# Substitutions in an antibody Fv against a molluscan LYR protein

Target, a Complex 1 LYR protein domain-containing protein from Mollusca: MNHQYSKALSLYRALIRKGHTLRLTDKDFYLKRVRKEFEKNRNLADEAQIQKCIEKGEELMKRDNIM

Starting Fv: VH: QVQLPESGPRLVKPSETLSLTCSVSGESISSSSYYWTWIRQHPGKGLEWIGNIYYSGSTNYSPSLKTRLTISIDTSKNQFYLRLNSATAADTAVYYCARADSFFFGSYRFNDGMDVWGQGTTVTVSS VL: DIVMTQSPLSLPVTPGEPASISCRSSQSDPEIEDGKAVDWYLQKPGQSPQLLIYLIDIPYSGVPDRFSGSGSGTYFTLKISRVEAEDVGVYYCMQSFQGLSTFGQGTKVEIK

Here is the predicted structure of the unmutated complex.
């Protein structure tokens, strides 16, 4: 439980940090999109489903072309 | 521009209830993006986090104050409130309200970054 | 309960010199080592606190780039690369975890 919490927060922080490399107008849109994508998953209760979403996000973060 | 003025009686007698209001202006308190937070600062001391509330009414309380503490929200008035029962001199402080960034992922709730603060209101608990 | 311990508690500085403040979290669980939400706030004399850094190392909008945050595990640092006279005040770290938050004791930064 704490492990998944920590990984989800770390993923969120990494996404927000990447947003700070963008121009101001792109930054605002990007950050709102990141929050919206996380909130789409607010009703997940199954630990296995939550883990899969975190792993998918972590794999996408390893790519250099996020936008 | 978002503002969070605190208000309430500046003098509270021991054993009575300390009651404060935070009035939110410039945005709706019904936002899913924020926790609404109470913080206090004793004379000459540091900041102490008291608790927060989400617009749904869900609360988190500091363990040290939990047994005396109630935080509530009235979305129709765009206000949230602090009640601290059985006040003592140790509750004398400057009280702040603030908004904290929040989001959800599954059953997890994250709150971070208190980016807007009220100006603070001094409450003295004294006979 | 999480306890955040700041060091030093008092930090006299000379303008133009670097300054560093540390904060240690009592939360040592290795499962959450990478996922802590740690903020830094400055309370200037006579003012409400203001957010400087959130999520360990992300500067809040409008914060001068001389302020930076870092850390992982249980140890977190705020650095000021060149202190200015306007930087005096009390600096607080704060950790948030599952809806709860805990401030450090504060570090008073003042001009020597």
């Amino acid at each position: 439980m704490n492990h998944q919490y920590s990984k989800a927060l770390s993923l969120y922080r990494a996404l927000i940090r990447k947003g700070h490399t963008l121009r101001l107008t792109d930054k605002d849109f990007y950050l709102k999109r990141v929050r919206k994508e996380f909130e789409k998953n607010r009703n997940l209760a199954d630990e296995a489903q939550i883990q899969k979403c975190i792993e998918k996000g972590e794999e996408l973060m390893k790519r250099d072309n996020i936008m | 521009q978002v503002q969070l003025p605190e208000s309430g009686p500046r003098l509270v007698k021991p054993s009575e209830t300390l009651s404060l209001t935070c009035s939110v202006s410039g945005e709706s308190i019904s936002s899913s993006s924020y926790y609404w937070t109470w913080i206090r600062q004793h004379p000459g001391k540091g900041l102490e986090w008291i608790g927060n509330i989400y617009y749904s009414g869900s609360t988190n309380y500091s363990p040290s104050l939990k047994t005396r503490l109630t935080i509530s929200i009235d979305t129709s008035k765009n206000q949230f409130y602090l009640r601290l029962n059985s006040a003592t001199a140790a509750d004398t402080a400057v009280y702040y309200c603030a908004r904290a960034d929040s989001f959800f992922f599954g059953s997890y709730r994250f709150n971070d970054g208190m980016d807007v603060w009220g100006q603070g209101t001094t409450v003295t608990v004294s006979s | 309960d999480i306890v955040m311990t700041q060091s030093p508690l008092s930090l006299p500085v000379t303008p133009g010199e670097p300054a560093s403040i540390s904060c240690r979290s009592s939360q040592s669980d290795p499962e959450i080592e990478d996922g802590k939400a740690v903020d830094w706030y400055l309370q200037k004399p006579g003012q409400s606190p203001q957010l400087l850094i959130y999520l360990i190392d992300i500067p809040y909008s409008g914060v001068p780039d001389r302020f930076s945050g870092s850390g992982s595990g249980t140890y977190f640092t705020l650095k000021i690369s060149r202190v200015e006279a306007e930087d005096v005040g009390v600096y607080y770290c704060m950790q948030s975890f599952q809806g709860l938050s805990t401030f450090g004791q504060g570090t008073k930064v003042e001009i020597k």

The site is mostly helical. In the starting design, CDR-H3 phenylalanines cover a hydrophobic patch that includes target A8, Y12, F38 and I54. CDR-L1 and CDR-L3 meet the target's N-terminus, while CDR-L2 lies along R13, I16 and R17.

Every structure and binding outcome here comes from computational prediction, with no experimental measurement. HC and LC mark the binder's heavy and light chains, each numbered sequentially; unprefixed residues belong to the target.

## HC S102R/F105Y, LC G35R/I56A

HC S102 and LC G35 make backbone hydrogen bonds with R35 and S6, respectively. HC F105 sits among A8, F38, I50 and I54, and LC I56 touches R13.

Modelled with the target, this candidate is seemingly a much weaker binder than the start. No reliable pose emerges. A hydroxyl in the hydrophobic patch could be costly, but any of the substitutions might be responsible.

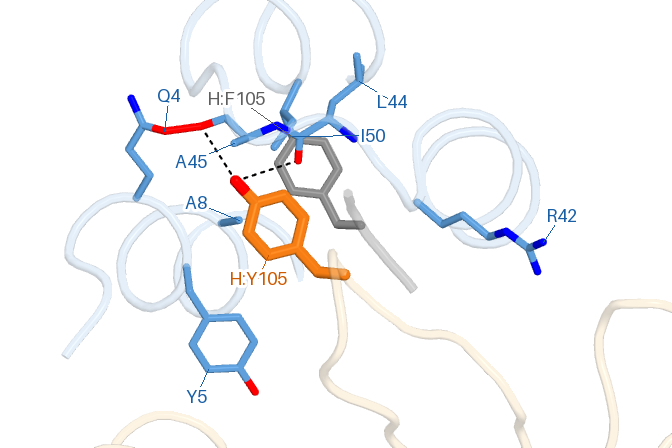
HC F105Y near target Y5, A8 and I50, with the old side chain gray, the new one orange and target residues blue. In every panel, a dashed line is a polar contact in that particular model; the text follows the consensus of the predictions, so the two can differ.

## HC F105S, LC I32V/G35H/D57L

HC F105 and LC G35 change again, along with LC I32, which touches N2 and S6, and LC D57, which forms salt bridges with R13 and R17.

If these substitutions are introduced, binding is predicted to weaken sharply. The pose is again uncertain. Losing both an aromatic anchor and a charge partner is a plausible cause.

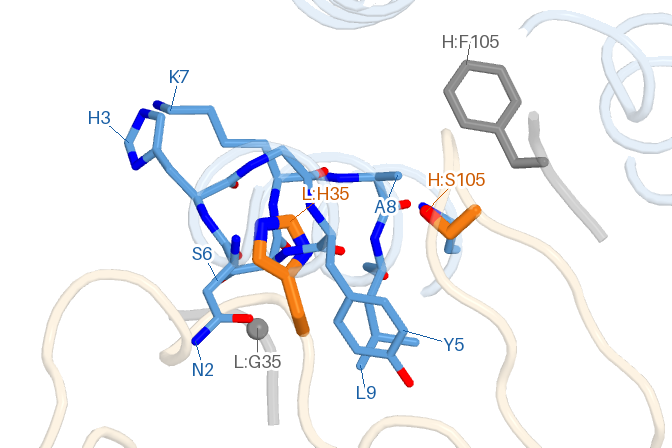
HC F105S and LC G35H near target Y5, S6 and A8, with the variant overlaid on the earlier pose.

## HC Y108F, LC A37L

HC Y108 rests against M1, Q4 and Y5 and hydrogen-bonds to Q4 and the M1 backbone. LC A37 only grazes L9.

So, this candidate versus the starting design: predicted binding is about the same. HC F108 keeps the packing without the hydrogen bonds, and LC L37 reaches L9, while CDR-L1 loses contacts with N2, H3 and S6. Gains and losses may cancel.

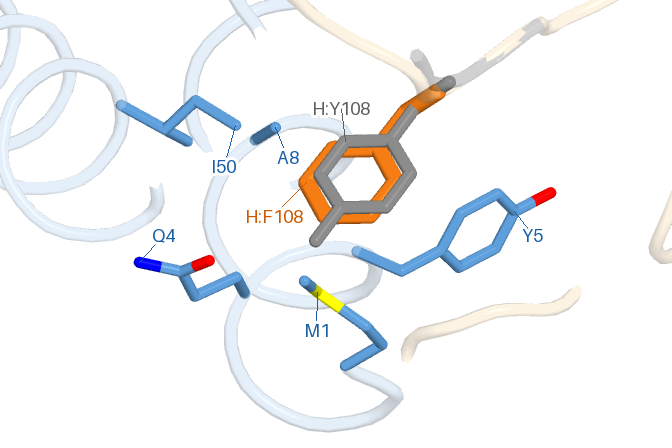
HC Y108F beside target M1, Q4 and Y5.

## LC E31S/F97L

LC E31 lies against H3, and LC F97 against Y5.

The modelled variant appears to bind more weakly than the start, and its placement is uncertain. Leucine may cover Y5 less well than an aromatic ring, though the substitutions cannot be separated.

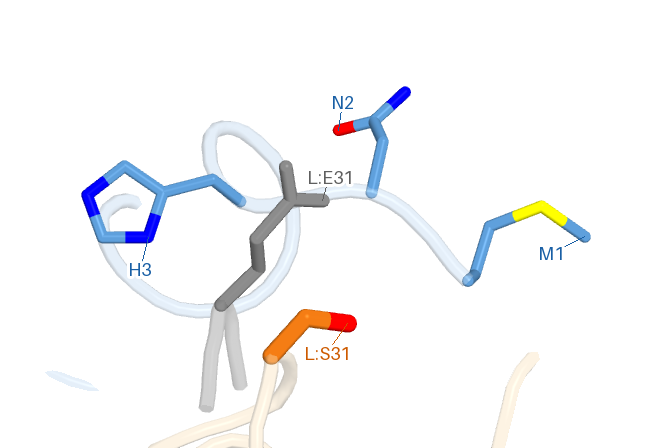
LC E31S near target M1, N2 and H3.

## HC Y108F/D112N

HC Y108 again gives up the hydroxyl it holds near M1 and Q4. HC D112 has no stable target contact.

With this pair introduced, binding is expected to improve, and the candidate becomes the best design so far. HC N112 packs against Y12 and hydrogen-bonds to it, while HC F108 adds A8. A neutral amide may suit the edge of the hydrophobic patch better than a carboxylate, although neither substitution is tested alone.

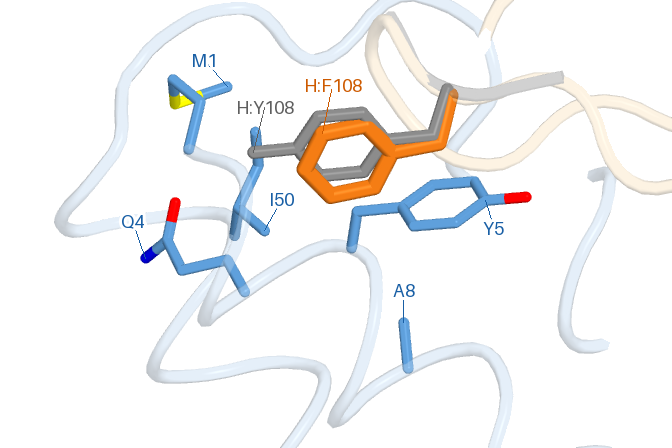
HC Y108F among target M1, Q4, Y5 and A8.

## LC A37L

On the new background, LC A37 only brushes Y5 and L9.

This variant versus the best design so far: the variant is predicted to bind more weakly. Leucine packs against L9, but LC D29 and LC I32 lose N2, and LC D34 loses its hydrogen bond to S6. In this setting, the added bulk may displace CDR-L1.

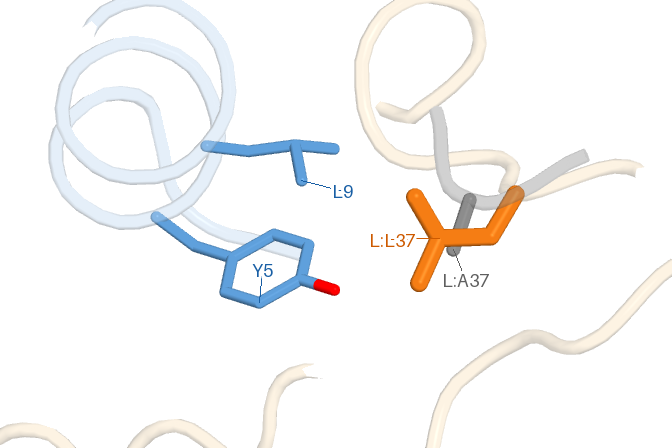
LC A37L beside target Y5 and L9.

## HC D101Y, LC E31D/G35L/P59L

HC D101 forms a salt bridge with R35. LC E31 touches N2 and H3, LC G35 has a backbone hydrogen bond with S6, and LC P59 touches H20.

In the model, this candidate is seemingly no different as a binder. HC Y101 packs against R35, LC D31 makes a backbone hydrogen bond with N2, and LC L35 covers N2, Y5 and S6. Reduced contact at H20, M1 and Q4 may offset these gains.

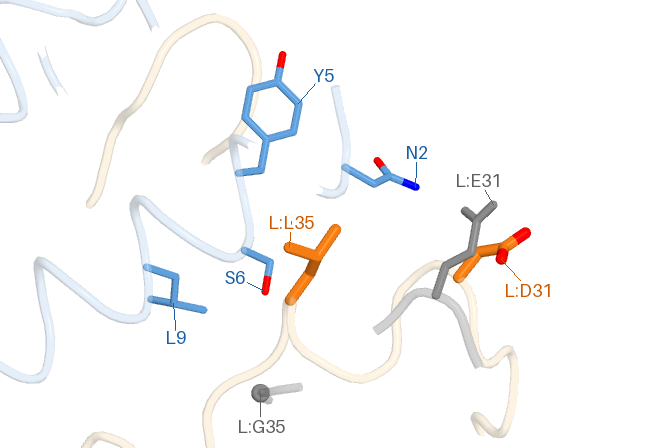
LC G35L and E31D near target N2, Y5 and S6, with the old binder overlaid on the new pose.

## HC D101H

This time HC D101, the salt-bridge partner of R35, changes alone.

If histidine is introduced here, predicted binding improves greatly, making this the best design so far. HC H101 itself only skims Y12 and R35. Elsewhere, HC S32 gains E39, HC Y54 gains R42 and HC F103 gains V34, while CDR-H3 releases N41. The benefit may come from reseating the heavy chain, since the histidine's own contacts do not explain it.

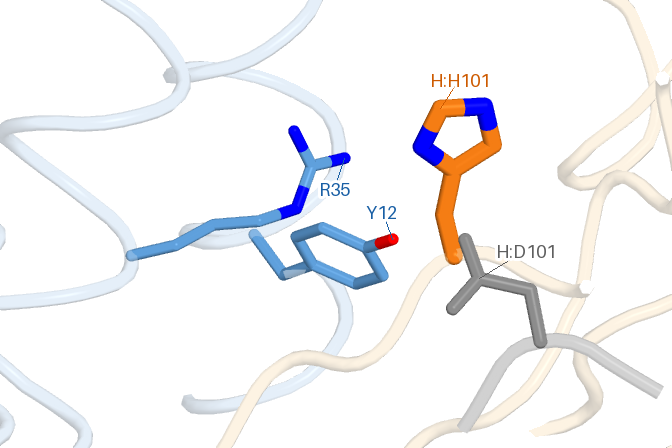
HC D101H near target Y12 and R35.

## HC G106Q

HC G106 lies in light contact with N41, R42, L44, I50 and C53.

Set against the best design so far, the variant is predicted to bind far more weakly. HC Q106 makes a backbone hydrogen bond with R42, but the HC S32–E39, HC Y54–R42 and HC S102–R35 contacts disappear. Glycine probably permits a loop shape that a side chain disturbs.

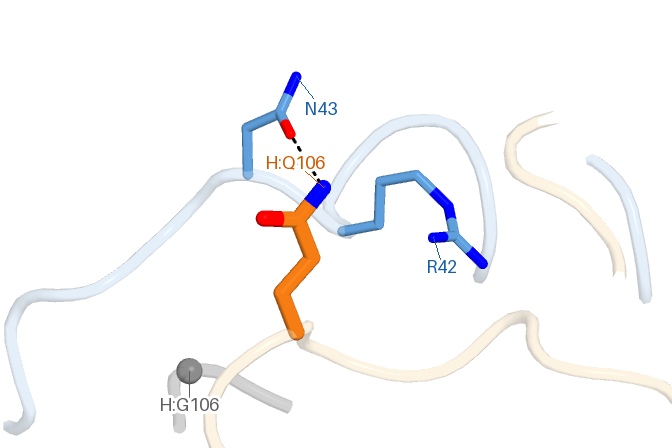
HC G106Q near target R42 and N43, with the old binder overlaid on the new pose.

## HC S33R, LC G35R

HC S33 sits at the fringe of K32 and R35. LC G35 now only grazes Y5, S6 and L9.

The modelled candidate looks like a weaker binder. HC R33 presses against the positively charged K32 and R35, suggesting repulsion. LC R35 adds little contact, and LC A37 loses its packing against L9.

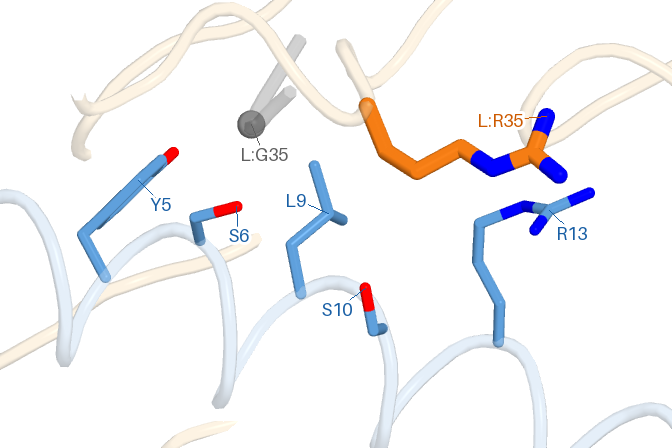
LC G35R near target S6, L9 and R13.

## HC Y54T

HC Y54, in CDR-H2, lies against E39 and R42.

With threonine here, binding is expected to weaken substantially. The shorter residue makes no lasting target contact, HC F103 loses V34 and R35, and HC F104 loses E39. The tyrosine ring likely supports CDR-H3 as well as touching the target.

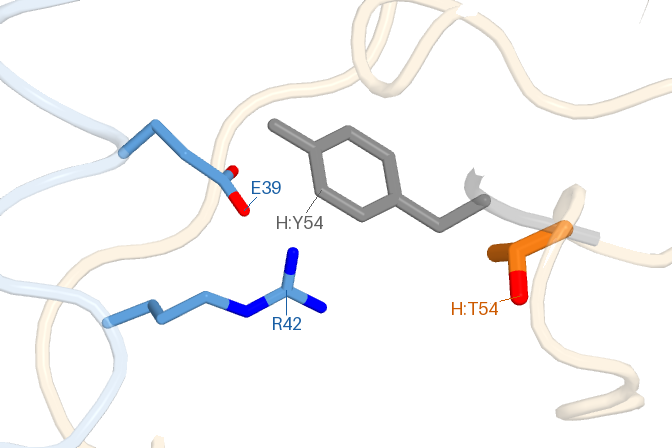
HC Y54T near target E39 and R42.

## HC R109S, LC E33R

Neither HC R109 nor LC E33 holds a steady contact with the target.

This pair versus the best design so far: predicted binding is about equal. HC S109 brushes Y5 and LC R33 stays clear, while small gains appear at M1 and N2. Both positions seem peripheral enough to tolerate these charge changes.

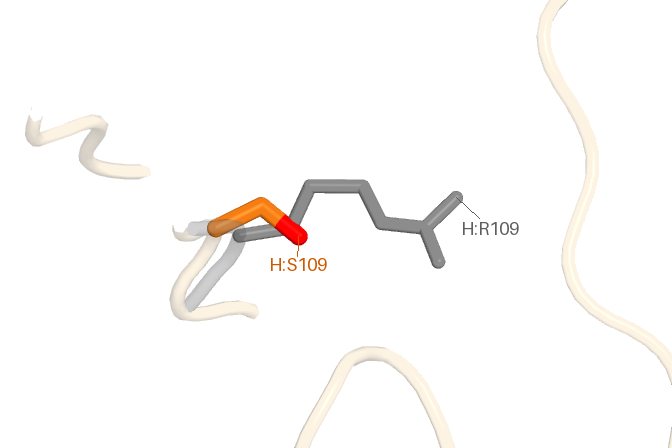
HC R109S, with no target residue close enough to draw.

## HC F104E, LC E31R/G35L/I58L

HC F104 covers E39 and R42. LC E31 touches M1, LC G35 lies near S6, and LC I58 packs against I16 and R17.

Modelled in complex, this candidate is seemingly a far weaker binder. HC E104 forms a salt bridge with R42, and the new light-chain residues all find contacts. However, the pose shifts, and HC Y54, HC S102 and HC F103 lose contacts with R42, R35 and V34. The new charge pair may be poor compensation for these losses.

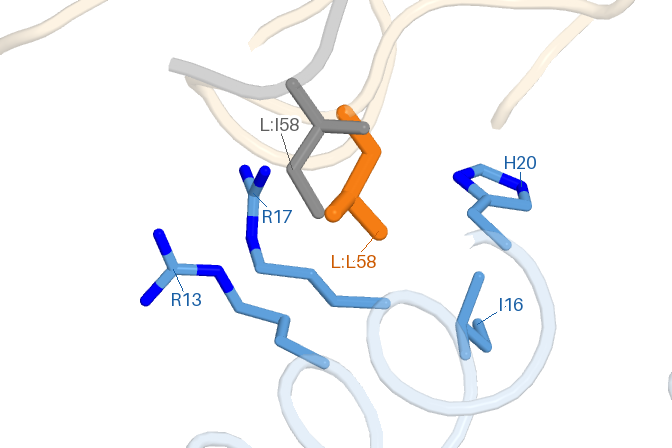
LC I58L beside target R13, I16, R17 and H20.

## HC S56H/F104N/N112T, LC L55T

HC S56 grazes R42, HC F104 covers E39 and R42, and HC N112 hydrogen-bonds to Y12. LC L55 packs against Y12 and R13.

If these substitutions are made, predicted binding drops steeply. HC H56 adds nothing, and HC N104 and HC T112 make only slight contact. LC T55 keeps R13 but loses Y12. Thinner coverage of Y12 and R42 is a likely cause.

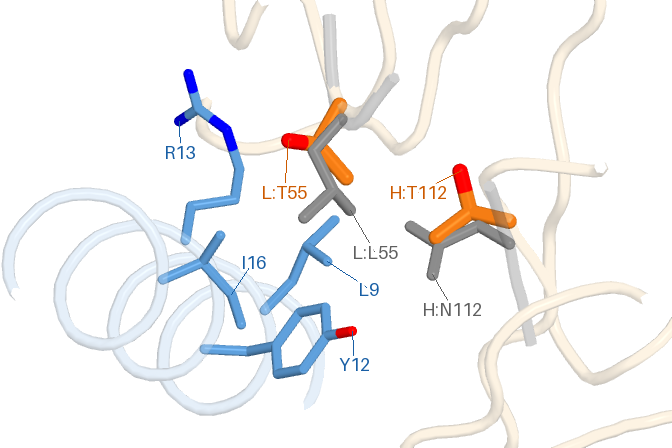
LC L55T and HC N112T near target Y12 and R13.

## HC Y55R/F104Y

HC Y55 is just within reach of E39, while HC F104 contacts both E39 and R42.

Compared with the best design so far, this variant is computed to bind more weakly. HC R55 forms a salt bridge with E39 and HC Y54 gains a hydrogen bond to it, but HC Y104 retains only R42. Polar contacts at this exposed glutamate may be worth less than the packing they replace.

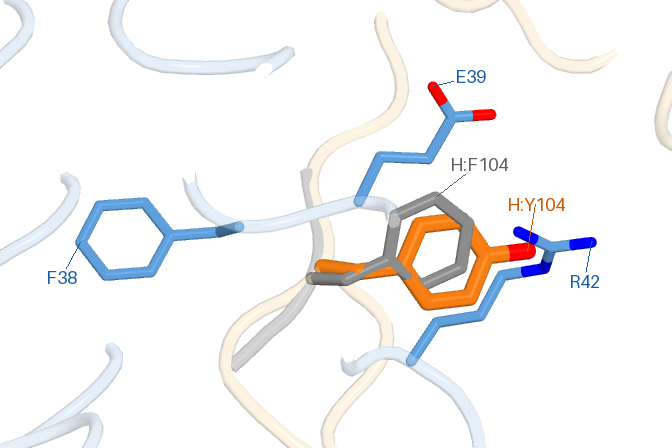
HC F104Y near target F38, E39 and R42.

## HC F104Y/G106Y/N112E, LC F97V

HC F104 covers E39 and R42, and HC G106 lies near N41 and L44. HC N112 hydrogen-bonds to Y12, and LC F97 touches Y5.

The modelled candidate appears to be a much weaker binder. HC Y106 reaches M1, L44, A45 and I50, and HC E112 keeps Y12 while pairing with R35. Yet HC S102 and HC F103 lose R35, HC Y104 loses E39, and LC V97 scarcely reaches Y5. As with glutamine, a side chain at HC 106 may distort the loop.

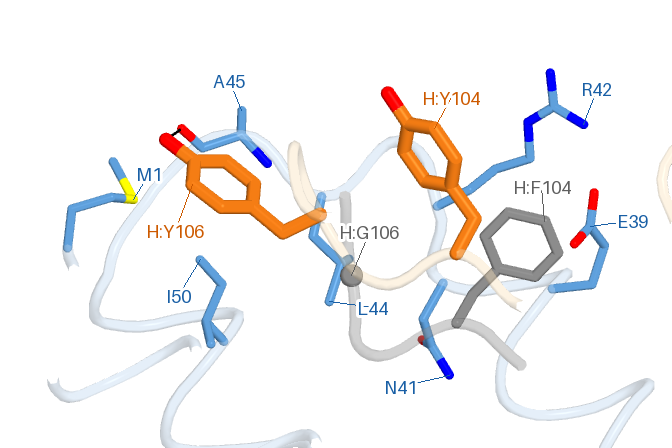
HC G106Y and F104Y near target E39, R42, L44 and I50.

## HC F108Y/R109S, LC E33R/A37L

HC F108 packs against Q4, Y5, A8 and I50, and LC A37 now rests on L9. HC R109 and LC E33 have no stable contacts.

With these substitutions, binding is predicted to improve, and the candidate becomes the best design so far. The restored HC Y108 hydrogen-bonds to N2 and Q4, LC L37 spans L9, Y12 and R13, and HC F105 reaches L15. HC S109 and LC R33 remain peripheral and made no difference as a pair, which points tentatively to the tyrosine, the leucine or both. Leucine's earlier cost suggests that its fit depends on the surrounding design.

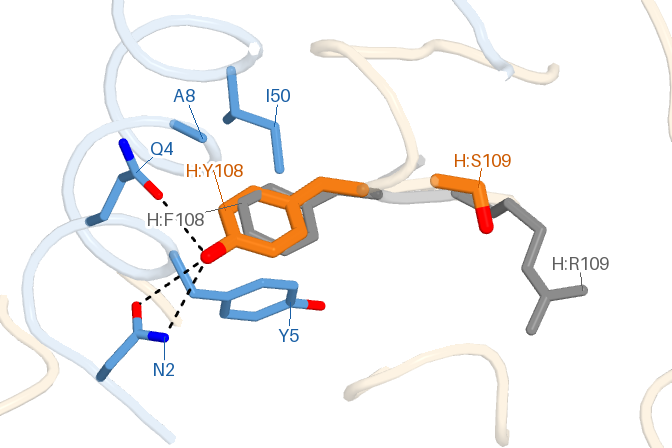
HC F108Y and R109S near target N2, Q4, Y5 and I50.

## HC S102Y

HC S102 hydrogen-bonds to R35 through its backbone.

This variant versus the best design so far: the variant is expected to bind far more weakly. HC Y102 finds no steady contact. New hydrogen bonds form elsewhere, but packing is lost at V34, E39 and R42. A small residue probably lets this stretch of CDR-H3 approach the helix.

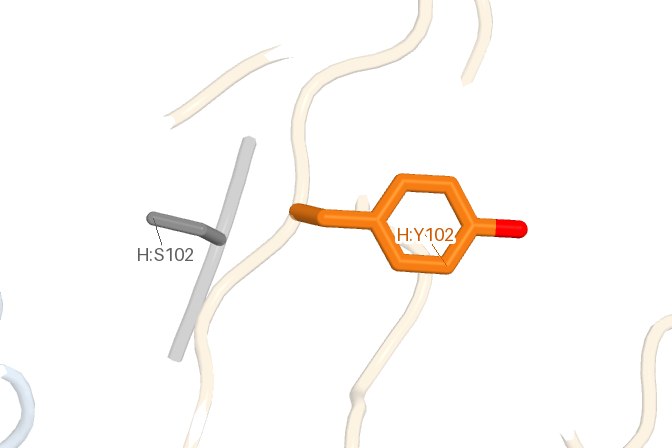
HC S102Y, with no target residue close enough to draw.

## What this target wants from a binder

The best design overall carries HC D101H/R109S/D112N and LC E33R/A37L, with HC Y108 restored. Its modelled interface is confident, and its predicted binding is far better than the start's.

Final Fv: VH: QVQLPESGPRLVKPSETLSLTCSVSGESISSSSYYWTWIRQHPGKGLEWIGNIYYSGSTNYSPSLKTRLTISIDTSKNQFYLRLNSATAADTAVYYCARAHSFFFGSYSFNNGMDVWGQGTTVTVSS VL: DIVMTQSPLSLPVTPGEPASISCRSSQSDPEIRDGKLVDWYLQKPGQSPQLLIYLIDIPYSGVPDRFSGSGSGTYFTLKISRVEAEDVGVYYCMQSFQGLSTFGQGTKVEIK

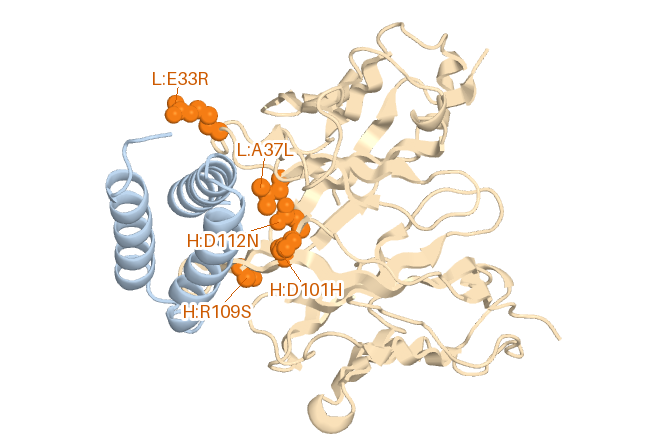
The final complex, with the target pale blue, the binder pale orange and side chains that differ from the start as orange spheres.

The predictions favor an aromatic CDR-H3. HC F103, HC F105 and HC F110 cover the hydrophobic surface around A8, Y12, L15 and F38, while HC F104 and HC Y54 cover E39 and R42. They also favor a small serine at HC 102, glycine at HC 106, histidine at HC 101 and, less certainly, asparagine at HC 112 facing Y12.

On the light chain, the favored design keeps hydrophobic LC L55 and LC I58 along the Y12–H20 stretch, acidic LC D57 against R13 and R17, and aromatic LC F97 on Y5. None of these is tested alone. Leucine at LC 37 and the hydroxyl of HC Y108 appear to depend on context.

The predictions disfavor bulk at HC 102 or HC 106, shortening HC Y54 and, more tentatively, positive charge near K32 and R35. New salt bridges do not rescue candidates that give up aromatic packing, so the way the heavy chain sits against V34–R42 seems to matter more than any added charge pair.